A binder for this site on the DUF192 domain-containing protein from Vogesella has to deal with a chemically mixed surface. The site is built largely from loops, where aromatic and aliphatic side chains lie among arginines, aspartates and exposed backbone, so covering a greasy patch also means approaching a charge. All structures and binding effects here were computed, and however reasonable they look, none was measured.

The target sequence: MLPILFALISATLYADTVASAPAAAMPSCSVRFDNGRTLTAVPLAASDEARSRGLSQREDVSSGMWFAFEQPQLLRFWMRDTWRPLSIGFIDAQGELFQIVDMTPMSLDVHQSSRPGVAALELPQGGFAALGVTPGQRVLLQDCHQVPDN

The starting minibinder, 78 residues long: QFVNLLDGAFFEELFEYLLRRYPGSAELRRLQREYRAAARRNRAPARRDPGRRAAWQRISLRLLDRTQAAIRRLERAE

Structure prediction before any mutation:
Amino acid sequence: MLPILFALISATLYADTVASAPAAAMPSCSVRFDNGRTLTAVPLAASDEARSRGLSQREDVSSGMWFAFEQPQLLRFWMRDTWRPLSIGFIDAQGELFQIVDMTPMSLDVHQSSRPGVAALELPQGGFAALGVTPGQRVLLQDCHQVPDN
Amino acid sequence: QFVNLLDGAFFEELFEYLLRRYPGSAELRRLQREYRAAARRNRAPARRDPGRRAAWQRISLRLLDRTQAAIRRLERAE
């Protein structure tokens, strides 16, 4: 199941014939921290469009969102049109969540990762603390699957 | 939202928003013109060549930093 997720951009997704419907719902995954805590059903943003949209214009951000990147790079995020307070955790190629930043709704401030990352996790502000998650912990994405749009 | 320095939509949307909020700012209009000129020179070559892509990323980052500084100055003047 998981190997297929990284091929989603190749358009190997099942054919949904609903021509006027919005694009299929984003894939979702579980996020496991090395302290034993797990988040389920976390949306995965792996396309340019999904990453740019993020959790903007949503009242319910409780699911969080995982952002995946193909290459390590300095990551930059902002809160334009984002209504709910969020925190972001930046994750490097070794799976270390190395930085957590609180972000103010609607702000145009740009939050940059302190070193190259391959992923970021957005949660409702306070969500990392509620999970007992701090910088330095390991995190991995698992059990990803495409959510069918019926 | 992820900030994609290589994506022209990001910068165009940023300047559109800023110039709506600060319509009299010559500084922001100058930055917008500088961005557009740099984008004309660099965007297509950056798609084809990793070295040109890295150079374009550095140019875009410097423009973002200058734009953020301009935003802070404008906010203080409010």
């Amino acid at each position: 199941m998981l190997p297929i997720l990284f091929a989603l951009i190749s358009a190997t997704l099942y054919a949904d014939t609903v021509a006027s419907a919005p694009a299929a719902a984003m894939p979702s995954c579980s996020v496991r921290f090395d302290n034993g805590r797990t988040l389920t059903a976390v949306p995965l943003a792996a396309s340019d469009e999904a990453r740019s949209r993020g959790l903007s214009q949503r009242e319910d951000v409780s699911s969080g969102m995982w952002f995946a990147f193909e290459q390590p790079q300095l990551l930059r995020f902002w809160m334009r049109d984002t209504w709910r307070p969020l925190s972001i955790g930046f994750i490097d190629a070794q799976g270390e969540l190395f930085q957590i930043v609180d972000m103010t709704p609607m702000s145009l401030d740009v939050h940059q990762s302190s070193r190259p990352g391959v992923a970021a996790l957005e949660l409702p502000q306070g969500g990392f603390a509620a999970l007992g998650v701090t910088p330095g912990q390991r995190v991995l994405l698992q059990d990803c699957h495409q959510v069918p749009d019926n | 939202q992820f900030v994609n320095l290589l994506d022209g939509a990001f910068f165009e949307e940023l300047f559109e928003y800023l110039l709506r909020r600060y319509p009299g700012s010559a500084e922001l209009r100058r930055l917008q013109r500088e961005y557009r000129a740099a984008a004309r020179r660099n965007r297509a070559p950056a798609r084809r060549d990793p070295g040109r892509r890295a150079a374009w990323q550095r140019i875009s980052l410097r423009l973002l930093d200058r734009t953020q500084a301009a935003i802070r100055r404008l906010e203080r003047a409010e």

In the starting model, the binder's N-terminal loop lay along target residues R76 to W78 and reached over to R51. Its helix 1 faced the target's W78, R80 and L108, while helix 3 met R76 and V110. Each mutant was compared with the parent sequence, meaning the best design up to that point.

Q68I, in helix 3, reduced predicted binding. The glutamine had rested against the target's V110, and with isoleucine the binder could not be placed reliably. A hydrophobic residue looks sensible beside a valine, but the branched shape may have fitted badly, or the amide may have been useful near the target's loop backbone.

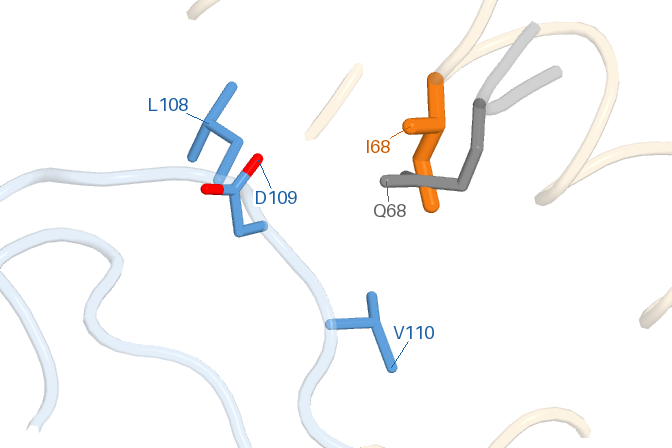
Q68I beside target L108, D109 and V110, with the old side chain in gray, the new one in orange and target residues in blue. Only one of the repeated predictions is pictured each time, with dashes for its possible hydrogen bonds; a bond that most other predictions lack is treated as absent in the text.

F10Y, in helix 1, also gave a poorer predicted binder. Phenylalanine had packed against the target's W78, whereas tyrosine only grazed W78 and S52. Presumably the ring had to shift to accommodate its hydroxyl, giving up contact with the indole.

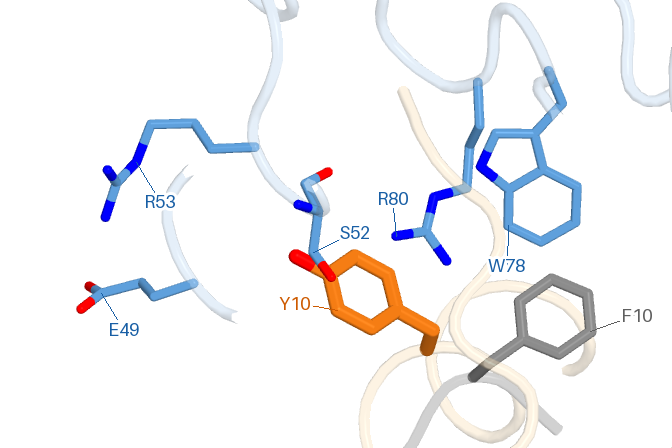
F10Y with target S52, W78 and their neighbours.

F2Y, in the N-terminal loop, left predicted binding essentially unchanged. Both rings sat against the target's R51, F69 and F77, and the backbone hydrogen bond to R51 persisted. Tyrosine lost contact with target L75 but hydrogen-bonded to Q73, apparently an even trade, and the parent sequence kept F2.

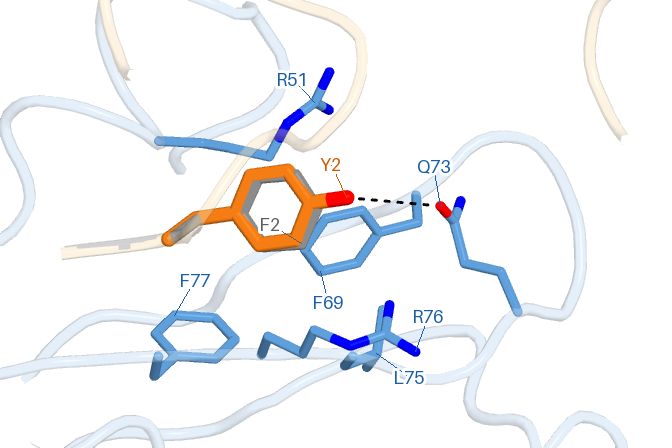
F2Y among target R51, F69, Q73, L75 and F77.

L61M, in helix 3, made no real difference to predicted binding. Leucine had leaned on the target's R76, and the more flexible methionine hardly reached it. That suggested this hydrophobic contact contributed little.

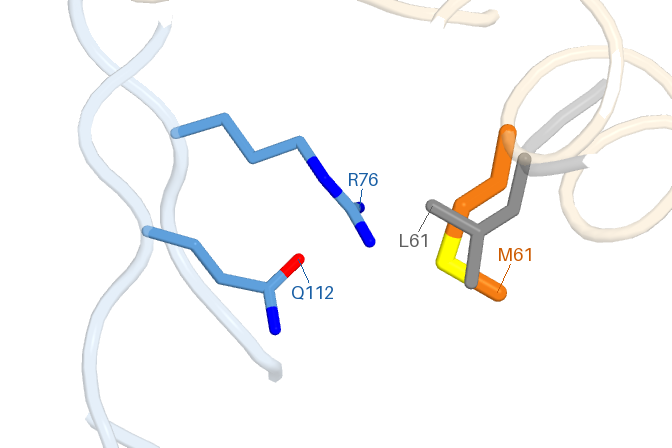
L61M near target R76 and Q112.

With L61E, predicted binding was again unchanged. Glutamate replaced the leucine's packing with a salt bridge to target R76, while the binder's Q1 moved a hydrogen bond from the backbone of target S52 to that of R80. Charged groups must shed water to pair up, which may have cancelled the benefit. The substitution was not carried forward.

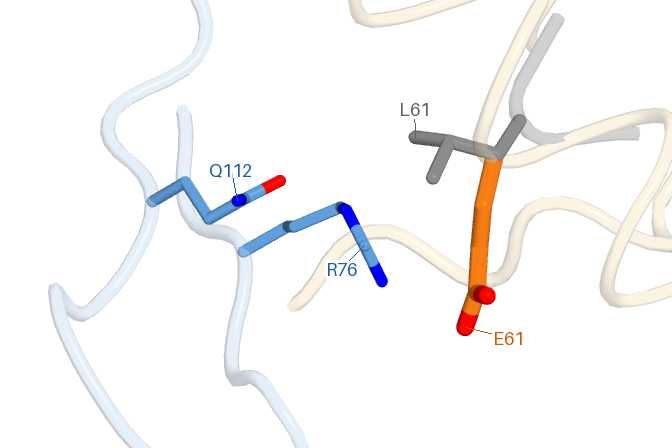
L61E near target R76 and Q112.

V3A, in the N-terminal loop, weakened predicted binding. Valine had paired its backbone with that of target R76 and nestled against R76, F77 and W78. The alanine mutant had no dependable bound model. Alanine can make the same backbone bond, so the missing methyl groups probably helped hold this stretch in place.

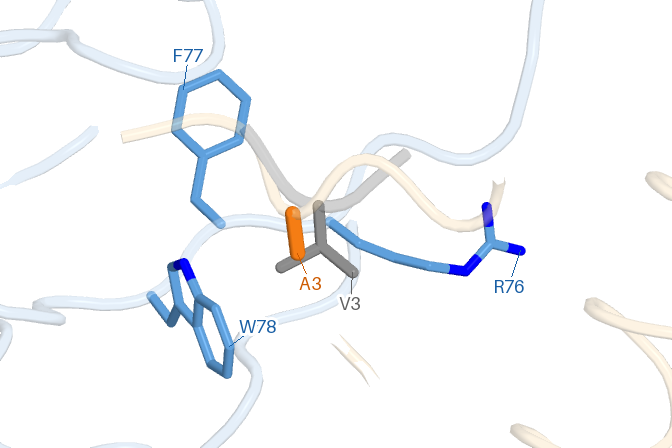
V3A against target R76, F77 and W78.

V3W was likewise a poorer predicted binder, and its position on the target was also uncertain. Since both a smaller and a much larger side chain did worse, the likely reading was that the space beside target R76 to W78 suited the size of valine, whose branching also favors an extended backbone.

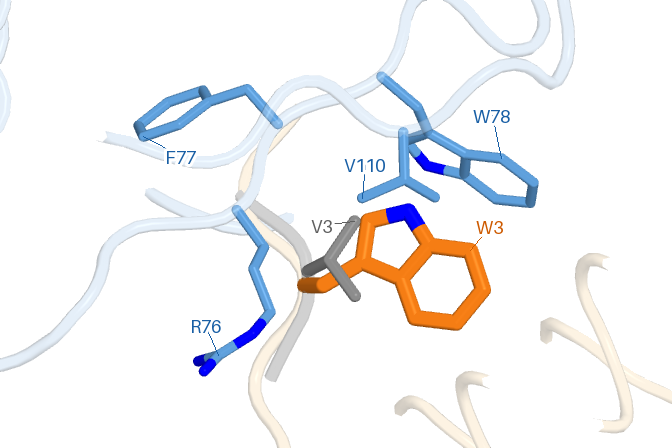
V3W with target R76, F77, W78 and V110.

L14Q, in helix 1, kept predicted binding level with the parent sequence. Glutamine preserved the contact with target W78 and added a hydrogen bond to the backbone of L108. Elsewhere, binder F10 picked up target V110, but binder Q1 and L5 stopped packing against W78 and R76, respectively. The gains and losses seemed to balance, and L14 stayed.

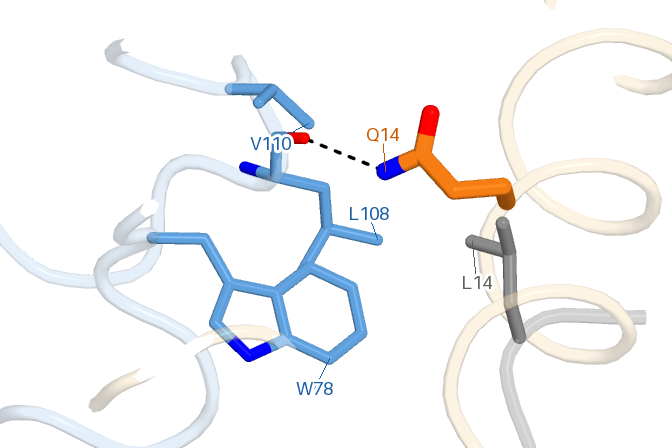
L14Q with target W78, L108 and V110.

L61D had no appreciable effect on predicted binding. Like glutamate, aspartate exchanged the leucine's packing for a salt bridge with target R76. In this background, position 61 appeared indifferent to the choice between a hydrophobic and an acidic side chain.

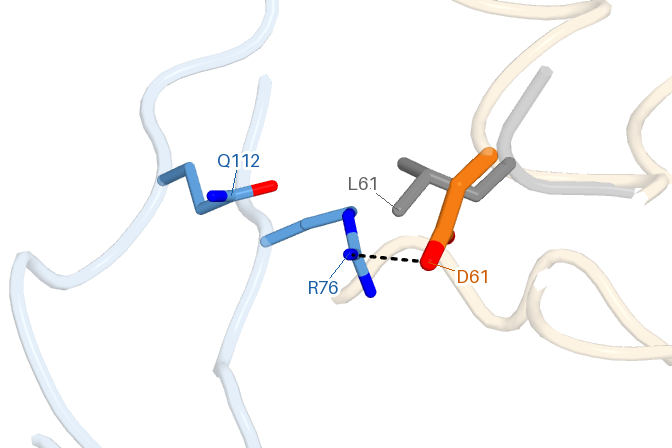
L61D near target R76 and Q112.

Y17R, in helix 1, improved predicted binding greatly, and this mutant became the parent sequence. Tyrosine had simply lain against the target's L108. Arginine kept that contact, packed along R80 and formed a salt bridge with D81. The binder's Q1 also rearranged, gaining hydrogen bonds to target R80 and E122. Arginine's long stem can serve as a packing surface while its tip reaches an acid, which probably explained much of the gain. It did bring a positive charge close to target R80, but target D81 and binder E13 may have offset the repulsion.

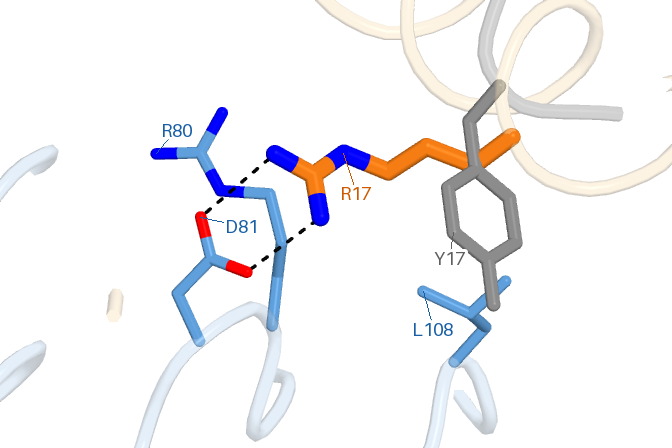
Y17R with target R80, D81 and L108.

E13W, one helical turn away, made predicted binding far weaker. The glutamate had packed against target R80 and formed a salt bridge with it, despite sitting close to the like-charged D81. With tryptophan, no trustworthy complex emerged. Losing the acid plausibly left binder R17 and target R80 repelling each other, although the bulk of the indole could also have been responsible.

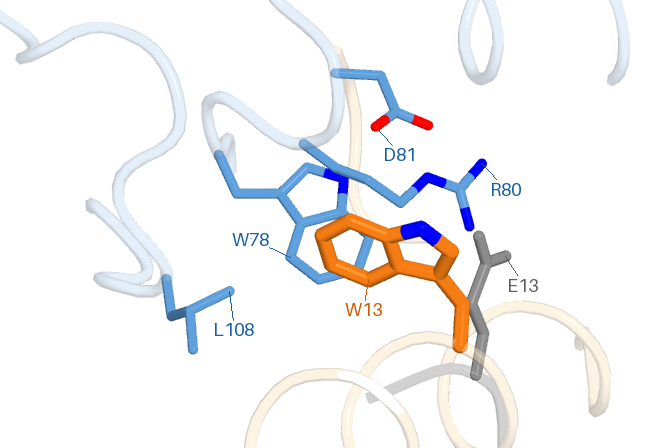
E13W with target W78, R80, D81 and L108.

I71F, in helix 3, produced a better predicted binder and was carried forward alongside Y17R. Isoleucine had made no consistent contact with the target, whereas the longer phenylalanine reached L108 and D109. Binder Q68 also gained a hydrogen bond to the L108 backbone and contact with D109, though binder L14 lost touch with L108. The ring seemed to extend the interface over a loop that helix 3 had only partly covered.

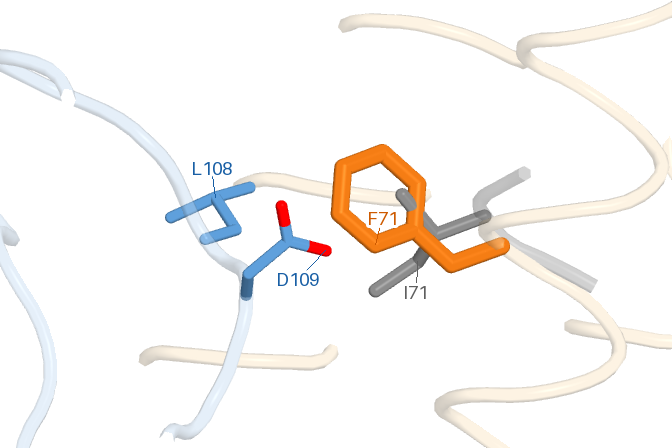
I71F beside target L108 and D109.

L61E, now made on top of Y17R and I71F, strengthened predicted binding and joined the parent sequence. By this stage leucine only brushed the target's R76 and Q112, while glutamate both packed against R76 and formed a salt bridge with it. That same ion pair had brought no benefit earlier. Helix 3 may have sat a little differently after the intervening substitutions, but the contacts did not fully explain the difference.

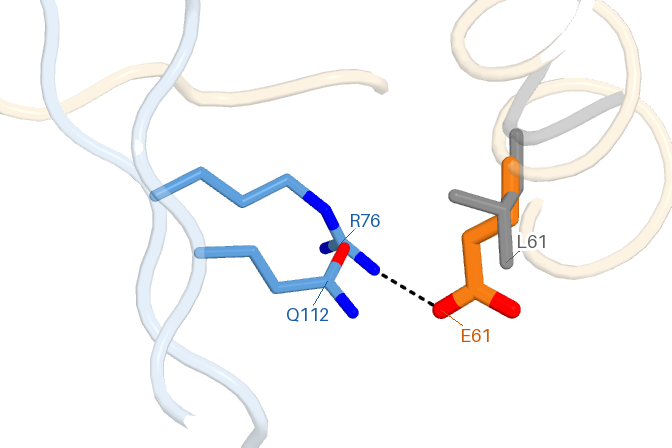
L61E shown with target R76 and Q112.

R29H, in helix 2, left predicted binding where it was and was not retained. Neither side chain made lasting contact with the target, so a neutral result was reasonable. Binder Q1 traded its hydrogen bonds to the backbone of target S52 and R53 for bonding to that of R80, which suggested it had several comparable arrangements.

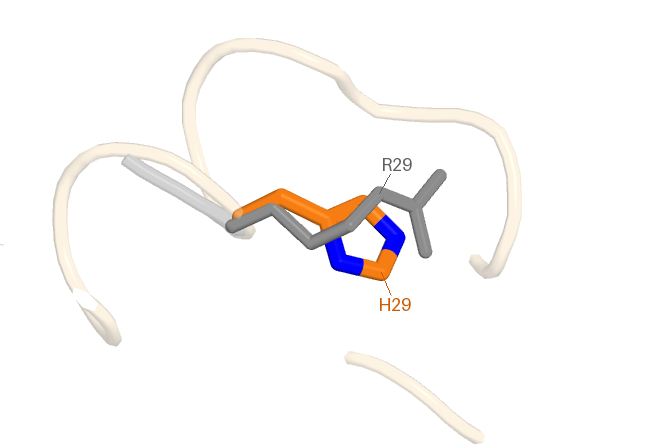
R29H, with no target residue close enough to be drawn.

E75G, near the end of helix 3, was neither a better nor a poorer predicted binder. It removed a negative charge close to target D109, but binder R72 lost its salt bridge to that aspartate, and binder E61 stopped packing against target R76. These losses, perhaps together with glycine's low helix propensity, may have used up any electrostatic relief. E75 remained.

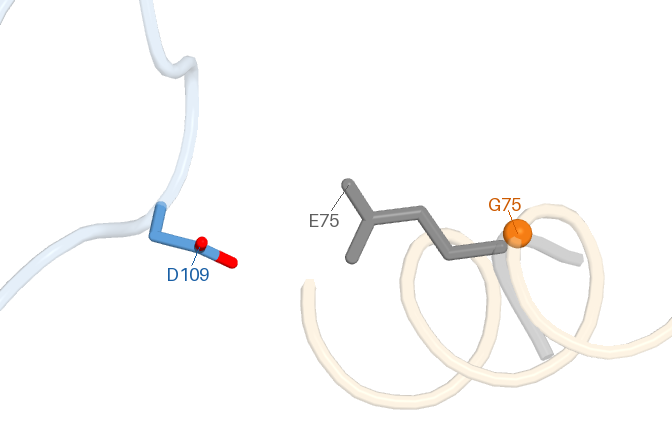
E75G near target D109.

F2Y, repeated in the updated parent sequence, left predicted binding unchanged. As before, tyrosine kept the contacts with target R51, F69 and F77 and exchanged L75 for a hydrogen bond to Q73. This pocket seemed to accept either ring in both backgrounds, and phenylalanine stayed.

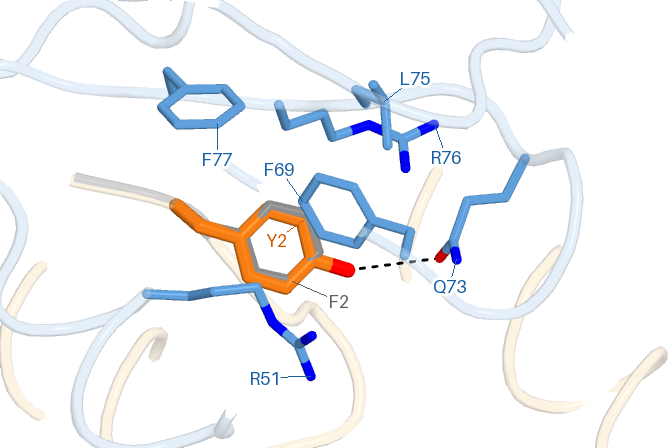
F2Y surrounded by target R51, F69, Q73, L75 and F77.

The best design overall combined Y17R, L61E and I71F, and it was a far better predicted binder than the start.

Its sequence: QFVNLLDGAFFEELFERLLRRYPGSAELRRLQREYRAAARRNRAPARRDPGRRAAWQRISERLLDRTQAAFRRLERAE

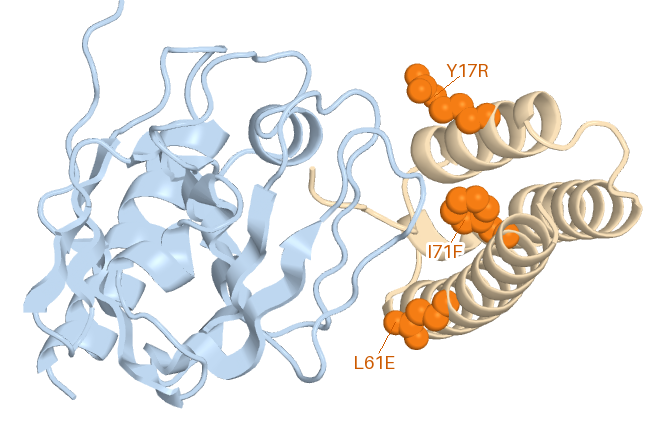
The whole final complex, with the target in pale blue, the binder in pale orange and side chains that differ from the start as orange spheres.

Taken together, the predictions favored a binder whose N-terminal loop paired with the target's backbone, with phenylalanine or tyrosine at position 2 and valine at position 3. On helix 1 they favored phenylalanine at 10 against target W78, leucine or glutamine at 14, and glutamate at 13 with arginine at 17 to complement target R80 and D81. On helix 3 they favored glutamine at 68 and phenylalanine at 71 along the target's L108 to V110 loop, plus glutamate at 61 facing target R76, which helped only once binder R17 and F71 were present. The substitutions to avoid, by these predictions, were a much smaller or larger residue at 3, a hydroxyl on the ring at 10, a bulky aromatic in place of the acid at 13, and isoleucine at 68.